# Mutating a nanobody against a T9SS sorting domain

The target is a T9SS type A sorting domain-containing protein from the Bacteroidota/Chlorobiota group.

Target sequence: MRICCGQNPSPLSIYPNPADDAITVRGMEPGTVYHVVDILGQVVRTLLPDTPELKFSLMDLPPGVYTLVSPQHRTQFIRR

Starting nanobody, numbered sequentially: EVQLVESGGGLVQAGGSLRLSCVASGIISSISPIAWYRQPPGNERDWVATITDESLVRADSVKGRFTVSRDNAKNTLYLQMNSLEPEDTATYYCWDLRRQIWGQGTLVTVSS

In silico complex, binder last:
Amino acid sequence: MRICCGQNPSPLSIYPNPADDAITVRGMEPGTVYHVVDILGQVVRTLLPDTPELKFSLMDLPPGVYTLVSPQHRTQFIRR
Amino acid sequence: EVQLVESGGGLVQAGGSLRLSCVASGIISSISPIAWYRQPPGNERDWVATITDESLVRADSVKGRFTVSRDNAKNTLYLQMNSLEPEDTATYYCWDLRRQIWGQGTLVTVSS
């Protein structure tokens, strides 16, 4: 069983990936700040979710690789 | 290889001010985002502020009272805390967003 391996806190679930206009993130910790950073290390978004799930627009971001970061979570996604 | 060291914590009366420092070995360069977090006794770490080359973002609870500045010549970030309240009592930490490294923390105690 996957749970028996000590992986209770799931990684963030991000979809679609690659993404076009928008992205949905699940498994966020409510009340925790998340930052989206580009490959140069610039913070392009700051997210303060009220719920474990958040959808946000990517329309103002250029195509590329981005990382969603908090002290507990780090995951990459691709904006097409 | 990369280290963050916080300093400047101590005991201060409510309404007072304190300036914390975060010294980094080469990672406070213009492209490395750094954040301040704080952990009140018995609680989880809360975000305080993030500074990049281009912007400063602060939690609503500290906006107007706390600010962040950078001295690149010394690889040092400063957290200026004014109008301190007992609820600001916490251990304050720097965190490098890209490298995900923490400093050891510096304790701030605000007495009423």

All structures and binding changes here were computed from modelled interfaces, not measured.

## P33A + T52S + S55G

The predicted binding outlook for P33A + T52S + S55G was roughly neutral, so the starting design remained the running best. In the binder's CDR1, Ala33 only grazed target Gly41 and Val43, where proline had packed. In CDR2, Ser52 preserved the contact with target Val43, and neither residue at 55 engaged steadily.

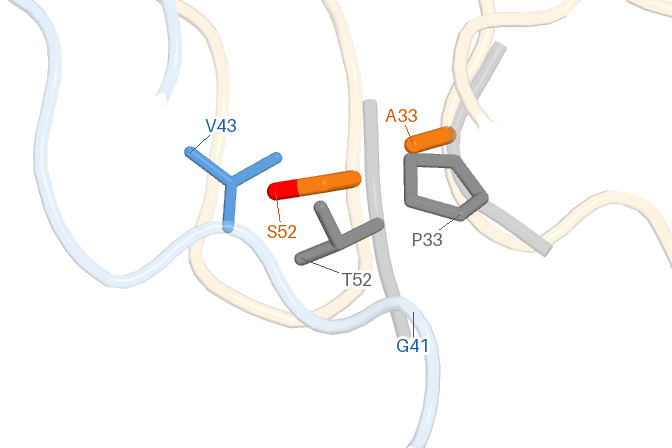
P33A and T52S beside target Gly41 and Val43, with old side chains gray, new ones orange and target residues blue. Only one of the repeated predictions is pictured each time, with dashes for its possible hydrogen bonds; the discussion ignores those that don't recur across predictions.

## T50E + L97F

T50E + L97F left the nanobody a far weaker predicted binder, without a reliable pose. Its Thr50 (CDR2) and Leu97 (CDR3) had both rested against target His35, with Thr50 also hydrogen bonding to it. Added charge or bulk may have disturbed that shared site.

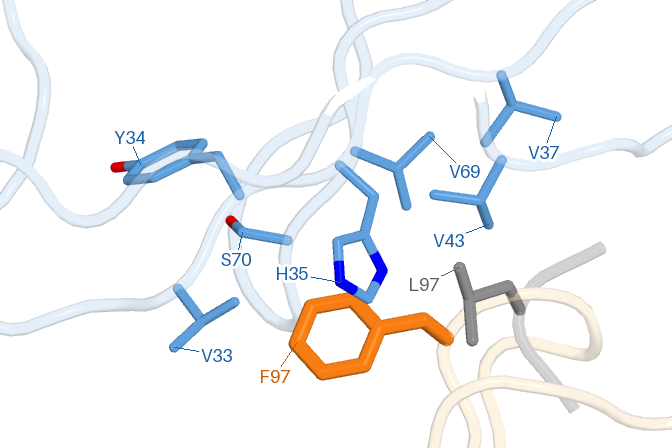
L97F near target His35, Val37 and Val69.

## T50Y + L97D + R98K

With T50Y + L97D + R98K, modelled binding was greatly diminished, and no dependable pose emerged. The binder's Arg98 had only brushed the target, so likelier causes were the large ring at 50 or the charge replacing Leu97, both beside target His35.

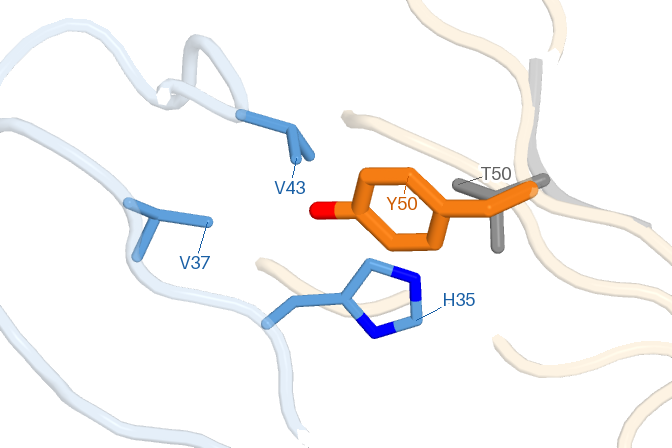
T50Y laid onto the earlier pose, near target His35, Val37 and Val43.

## E54H + W95V + L97V

Compared with the running best, E54H + W95V + L97V was predicted to reduce affinity sharply, leaving the pose uncertain. The binder's Glu54 had made little contact, but its CDR3 Trp95 had covered target Val69, Ser70 and Pro71. Valine probably could not span that patch.

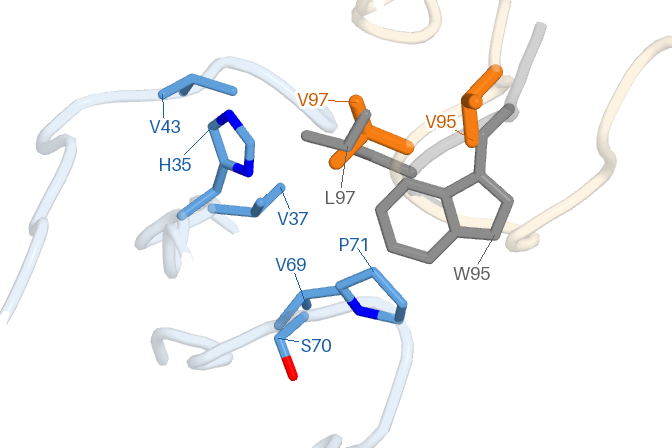
L97V and W95V near target His35, Val69, Ser70 and Pro71.

## T50K + T52I + E54H

For T50K + T52I + E54H, the computed verdict was severe impairment, with no trustworthy pose. The binder's two threonines had lain against target His35 and Val43, where larger side chains may not have fitted.

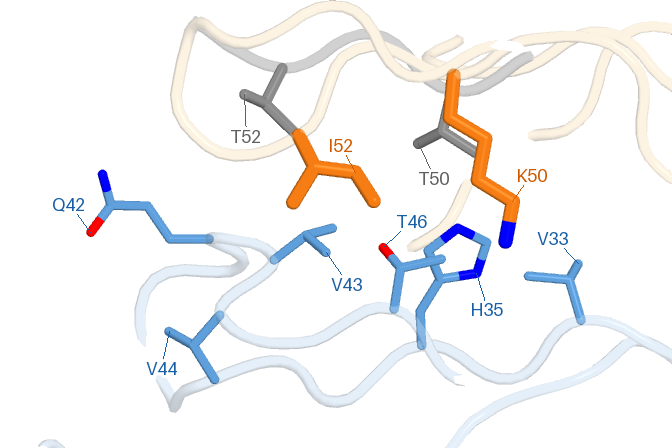
T50K and T52I laid onto the earlier pose, near target His35, Gln42 and Val43.

## T52S + D53G

The predicted outlook for T52S + D53G was strongly positive, and this variant became the running best. The binder's Ser52 still packed against target Val43, but now hydrogen bonded to that residue's backbone and to Gln42. Gly53 bonded to target Gln42 through its own backbone, whereas aspartate had made no steady contact.

T52S had appeared in the neutral first variant, so serine did not guarantee a gain. Replacing Asp53 may have let CDR2 settle closer to the target.

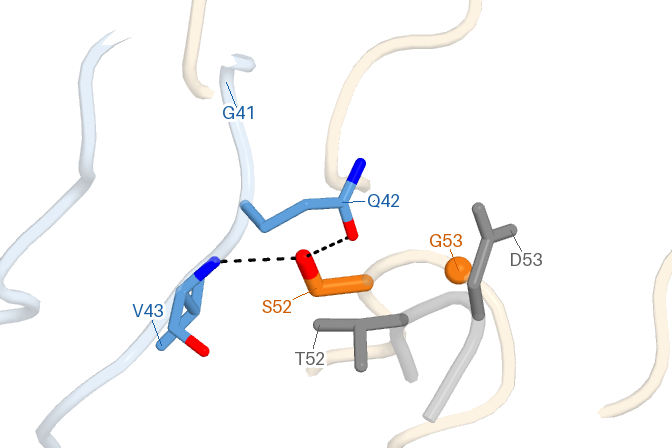
T52S and D53G beside target Gly41, Gln42 and Val43.

## S32T + L97V

S32T + L97V made a weaker predicted binder and was dropped. Binder position 32 had no steady contact either way, while Val97 kept target His35 and added Val69. Other contacts appeared too, so the contacts did not explain the decline.

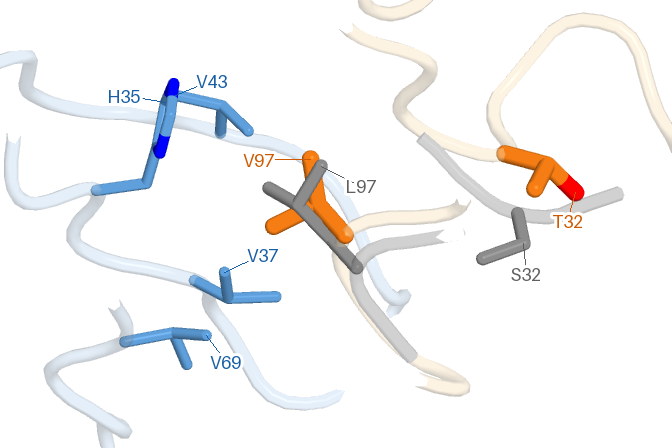
L97V and S32T, with target His35, Val37 and Val69.

## S52H + L97F

Modelled binding was heavily diminished by S52H + L97F, and the pose became unreliable. The binder's Ser52 had hydrogen bonded to target Gln42 and Val43, and its Leu97 had sat against His35. Either new ring may have been too bulky.

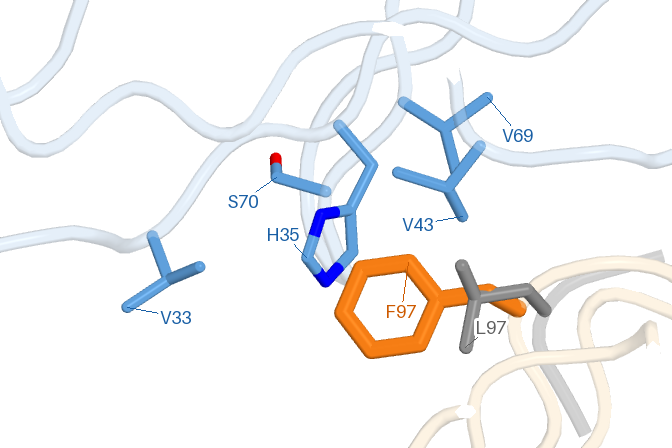
L97F near target His35, Val43 and Val69.

## T50V + V57D + R98V

T50V + V57D + R98V was predicted to enhance affinity and became the running best. The binder's Val50, shaped much like threonine, kept the packing against target His35 without the hydrogen bond. In CDR2, Asp57 hydrogen bonded to target Thr46, where valine had only packed; a carboxylate is a natural partner for a hydroxyl. Val98, like the arginine before it, hardly reached target Arg74, though removing a positive charge there may have helped. No mutation could be credited alone.

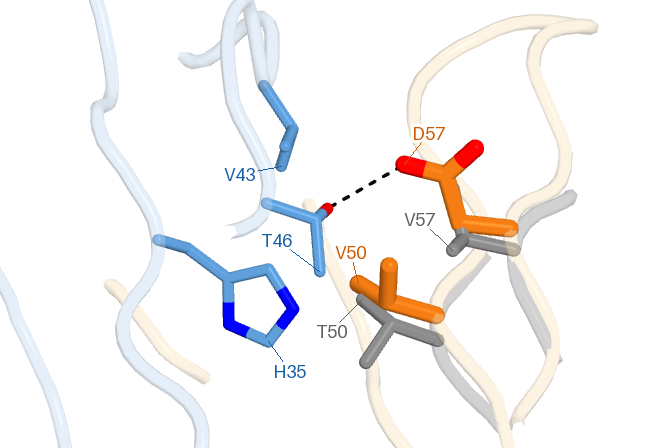
T50V and V57D beside target His35, Val43 and Thr46.

## I31V + D57N + W95P

The computed verdict on I31V + D57N + W95P was major impairment, and the pose shifted. The binder's Val31 lost isoleucine's contact with target Leu40, and Asn57 gave up the hydrogen bond to Thr46. Pro95 left the target's Val69, Ser70 and Pro71, again suggesting that this patch suited a broad ring.

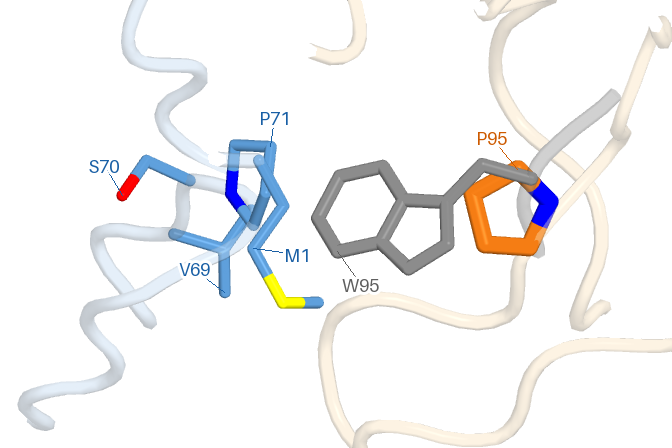
W95P with target Val69, Ser70 and Pro71.

## I31Q + P33Y + V50S

The predicted outlook for I31Q + P33Y + V50S was strongly negative, with no convincing pose. The binder's Ile31, Pro33 and Val50 had packed against target Leu40, Gly41 and His35, respectively. More polar replacements, one much larger, may have spoiled that fit.

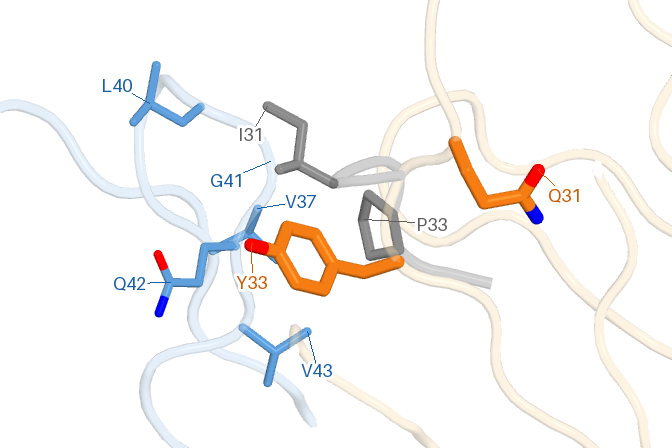
P33Y and I31Q near target Leu40, Gly41 and Gln42.

## P33N + S52T + D57Q

P33N + S52T + D57Q produced a much weaker predicted binder. Its Asn33 still met target Gly41, and Gln57 still hydrogen bonded to Thr46. Thr52, however, lost serine's bonds to target Gly41, Gln42 and Val43, instead lying along Val43 to Arg45 and bonding to Thr46. The extra methyl group may have displaced the loop.

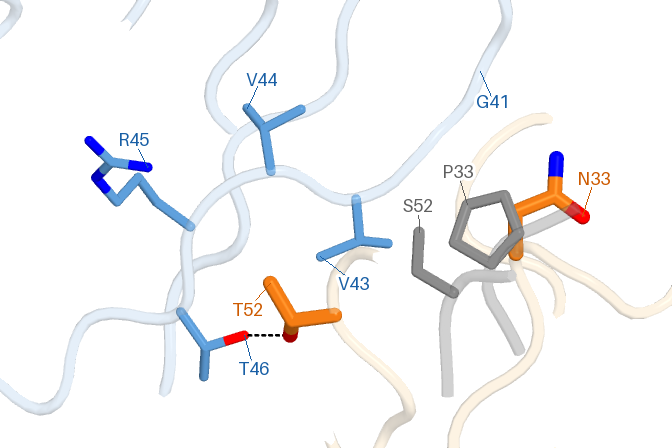
S52T and P33N near target Gly41, Val43 and Thr46, with the old binder laid onto the new pose.

## I31F + V50I + V98Y

Modelled binding was diminished by I31F + V50I + V98Y. The binder's Ile50 added target Val43 to its His35 contact, and Tyr98 hydrogen bonded to the target's Gly41 backbone. Phe31 lost target Leu40, but the contacts did not clearly identify the cause.

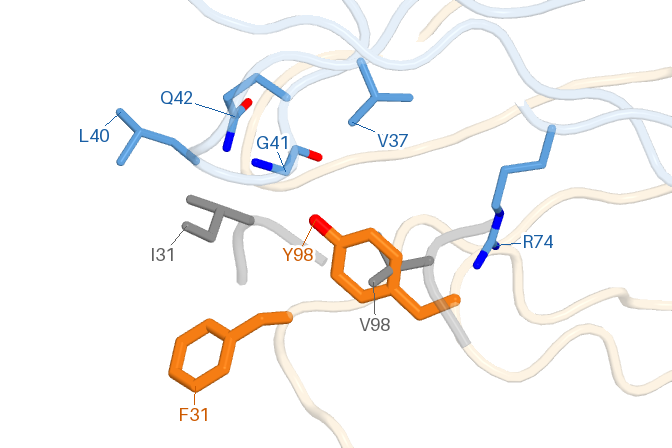
V98Y and I31F near target Leu40, Gly41 and Arg74.

## S52Y + D57S + Q100S

Against the running best, S52Y + D57S + Q100S was predicted to cut affinity steeply, and no reliable pose was found. All three replaced binder residues had made hydrogen bonds: Ser52 to target Gly41 through Val43, Asp57 to Thr46, and CDR3 Gln100 to Arg74. Tyrosine was perhaps too large and the serines too short.

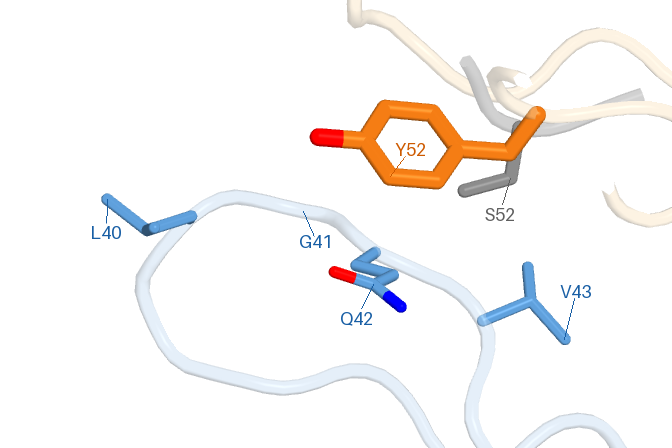
S52Y near target Gly41, Gln42 and Val43.

## P33V + S52G + Q100V

For P33V + S52G + Q100V, the computed verdict was impairment. The binder's Gly52, lacking a hydroxyl, lost serine's hydrogen bonds, and Val100 lost the bond to target Arg74. Val33 added target Val37 and CDR2 formed new backbone bonds, but these apparently did not compensate.

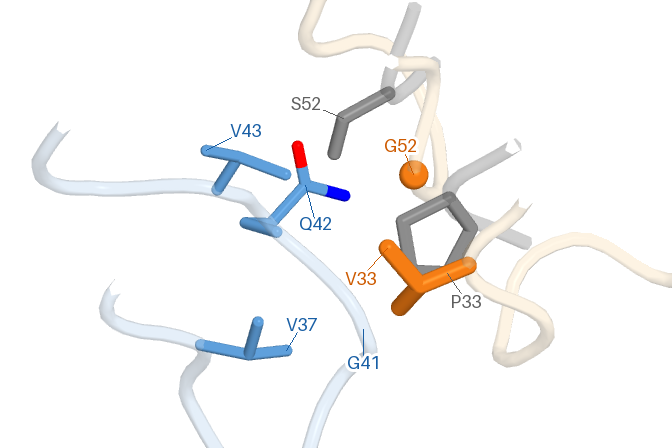
S52G and P33V beside target Val37, Gly41, Gln42 and Val43.

## D57L + W95Y

The predicted outlook for D57L + W95Y was very poor, with the pose unresolved. Leucine could not replace the binder's hydrogen bond to target Thr46, and tyrosine may have covered target Val69 through Pro71 less well than tryptophan.

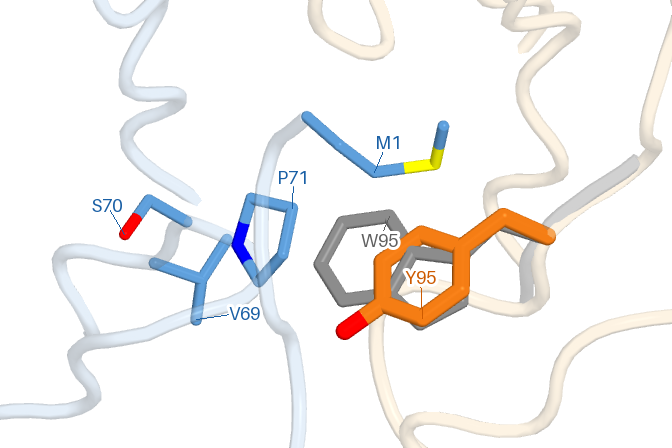
W95Y near target Val69, Ser70 and Pro71.

## S52N + D57K

S52N + D57K left the nanobody a far weaker predicted binder. Its Asn52 packed against target Gln42 and Val43 without serine's hydrogen bonds, and Lys57 only skimmed Thr46. Being polar was apparently not enough without the matching geometry.

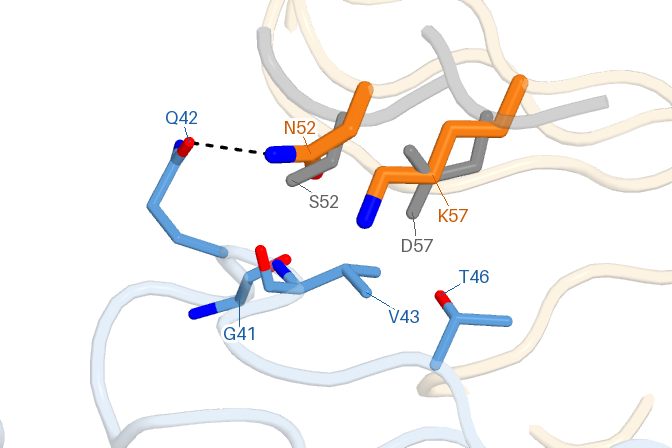
S52N and D57K beside target Gln42, Val43 and Thr46.

## S32T + G53K + V98L

Modelled binding was enhanced by S32T + G53K + V98L, which became the running best. The binder's Leu98, longer than valine, reached hydrophobic target Val37 and made a backbone hydrogen bond to Arg74. Lys53 bonded through its backbone to target Gln42, which glycine had by then only grazed, while Thr32 made no steady contact.

The binder's Glu54 and Ser55 also gained hydrogen bonds to target Gln42 and Val43, although Ile31 lost Leu40. Better seating of both loops may explain the gain.

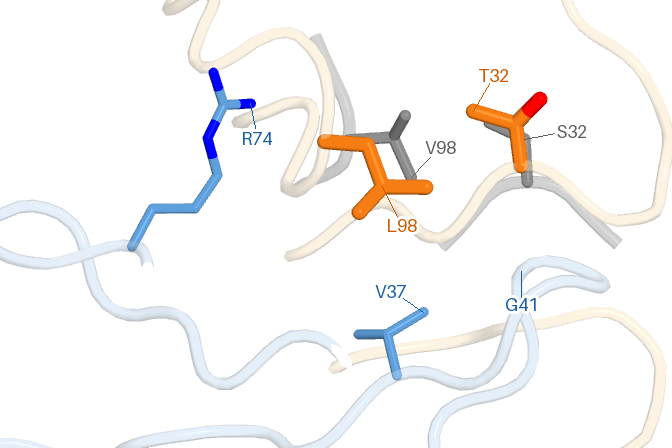
V98L and S32T, with target Val37, Gly41 and Arg74.

## The final design

That last variant was the best overall, with a confidently modelled interface and far better predicted binding than the start. It carried S32T + T50V + T52S + D53K + V57D + R98L.

Final sequence: EVQLVESGGGLVQAGGSLRLSCVASGIISSITPIAWYRQPPGNERDWVAVISKESLDRADSVKGRFTVSRDNAKNTLYLQMNSLEPEDTATYYCWDLLRQIWGQGTLVTVSS

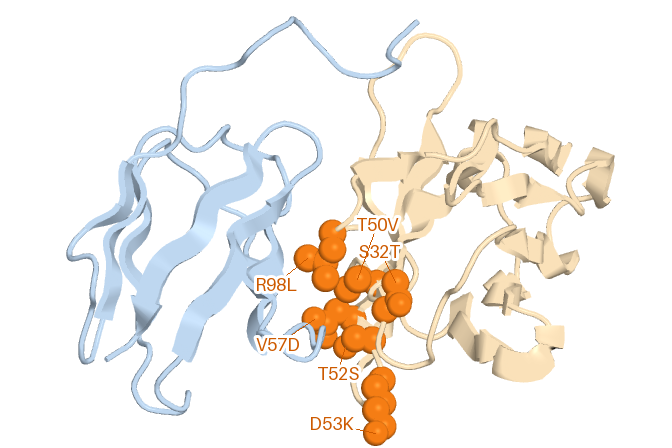
The final complex, with the target pale blue, the binder pale orange and the side chains changed from the start as orange spheres.

## What this target wants from a binder

The predictions favor a CDR2 that hydrogen bonds along target Gln42 and Val43, using a small serine at binder position 52 and the backbone at 53 and 54. They also favor compact valine at 50 against target His35 and Val43, and aspartate at 57 facing Thr46.

In CDR3, they favor Trp95 over target Val69 through Pro71, Leu97 against His35 and Val69, Leu98 against Val37, and polar Gln100 beside Ser70 and Arg74. The binder's Pro33 meets target Gly41. Its framework aromatics were never varied: Tyr37 and Trp102 flank target Pro71, while Trp47 covers Val33, His35 and Thr46.

The predictions argue against charged or aromatic side chains at binder positions 50 and 97, anything larger than serine at 52, and replacing Trp95 or Asp57. Because every variant combined mutations, these preferences remain inferences.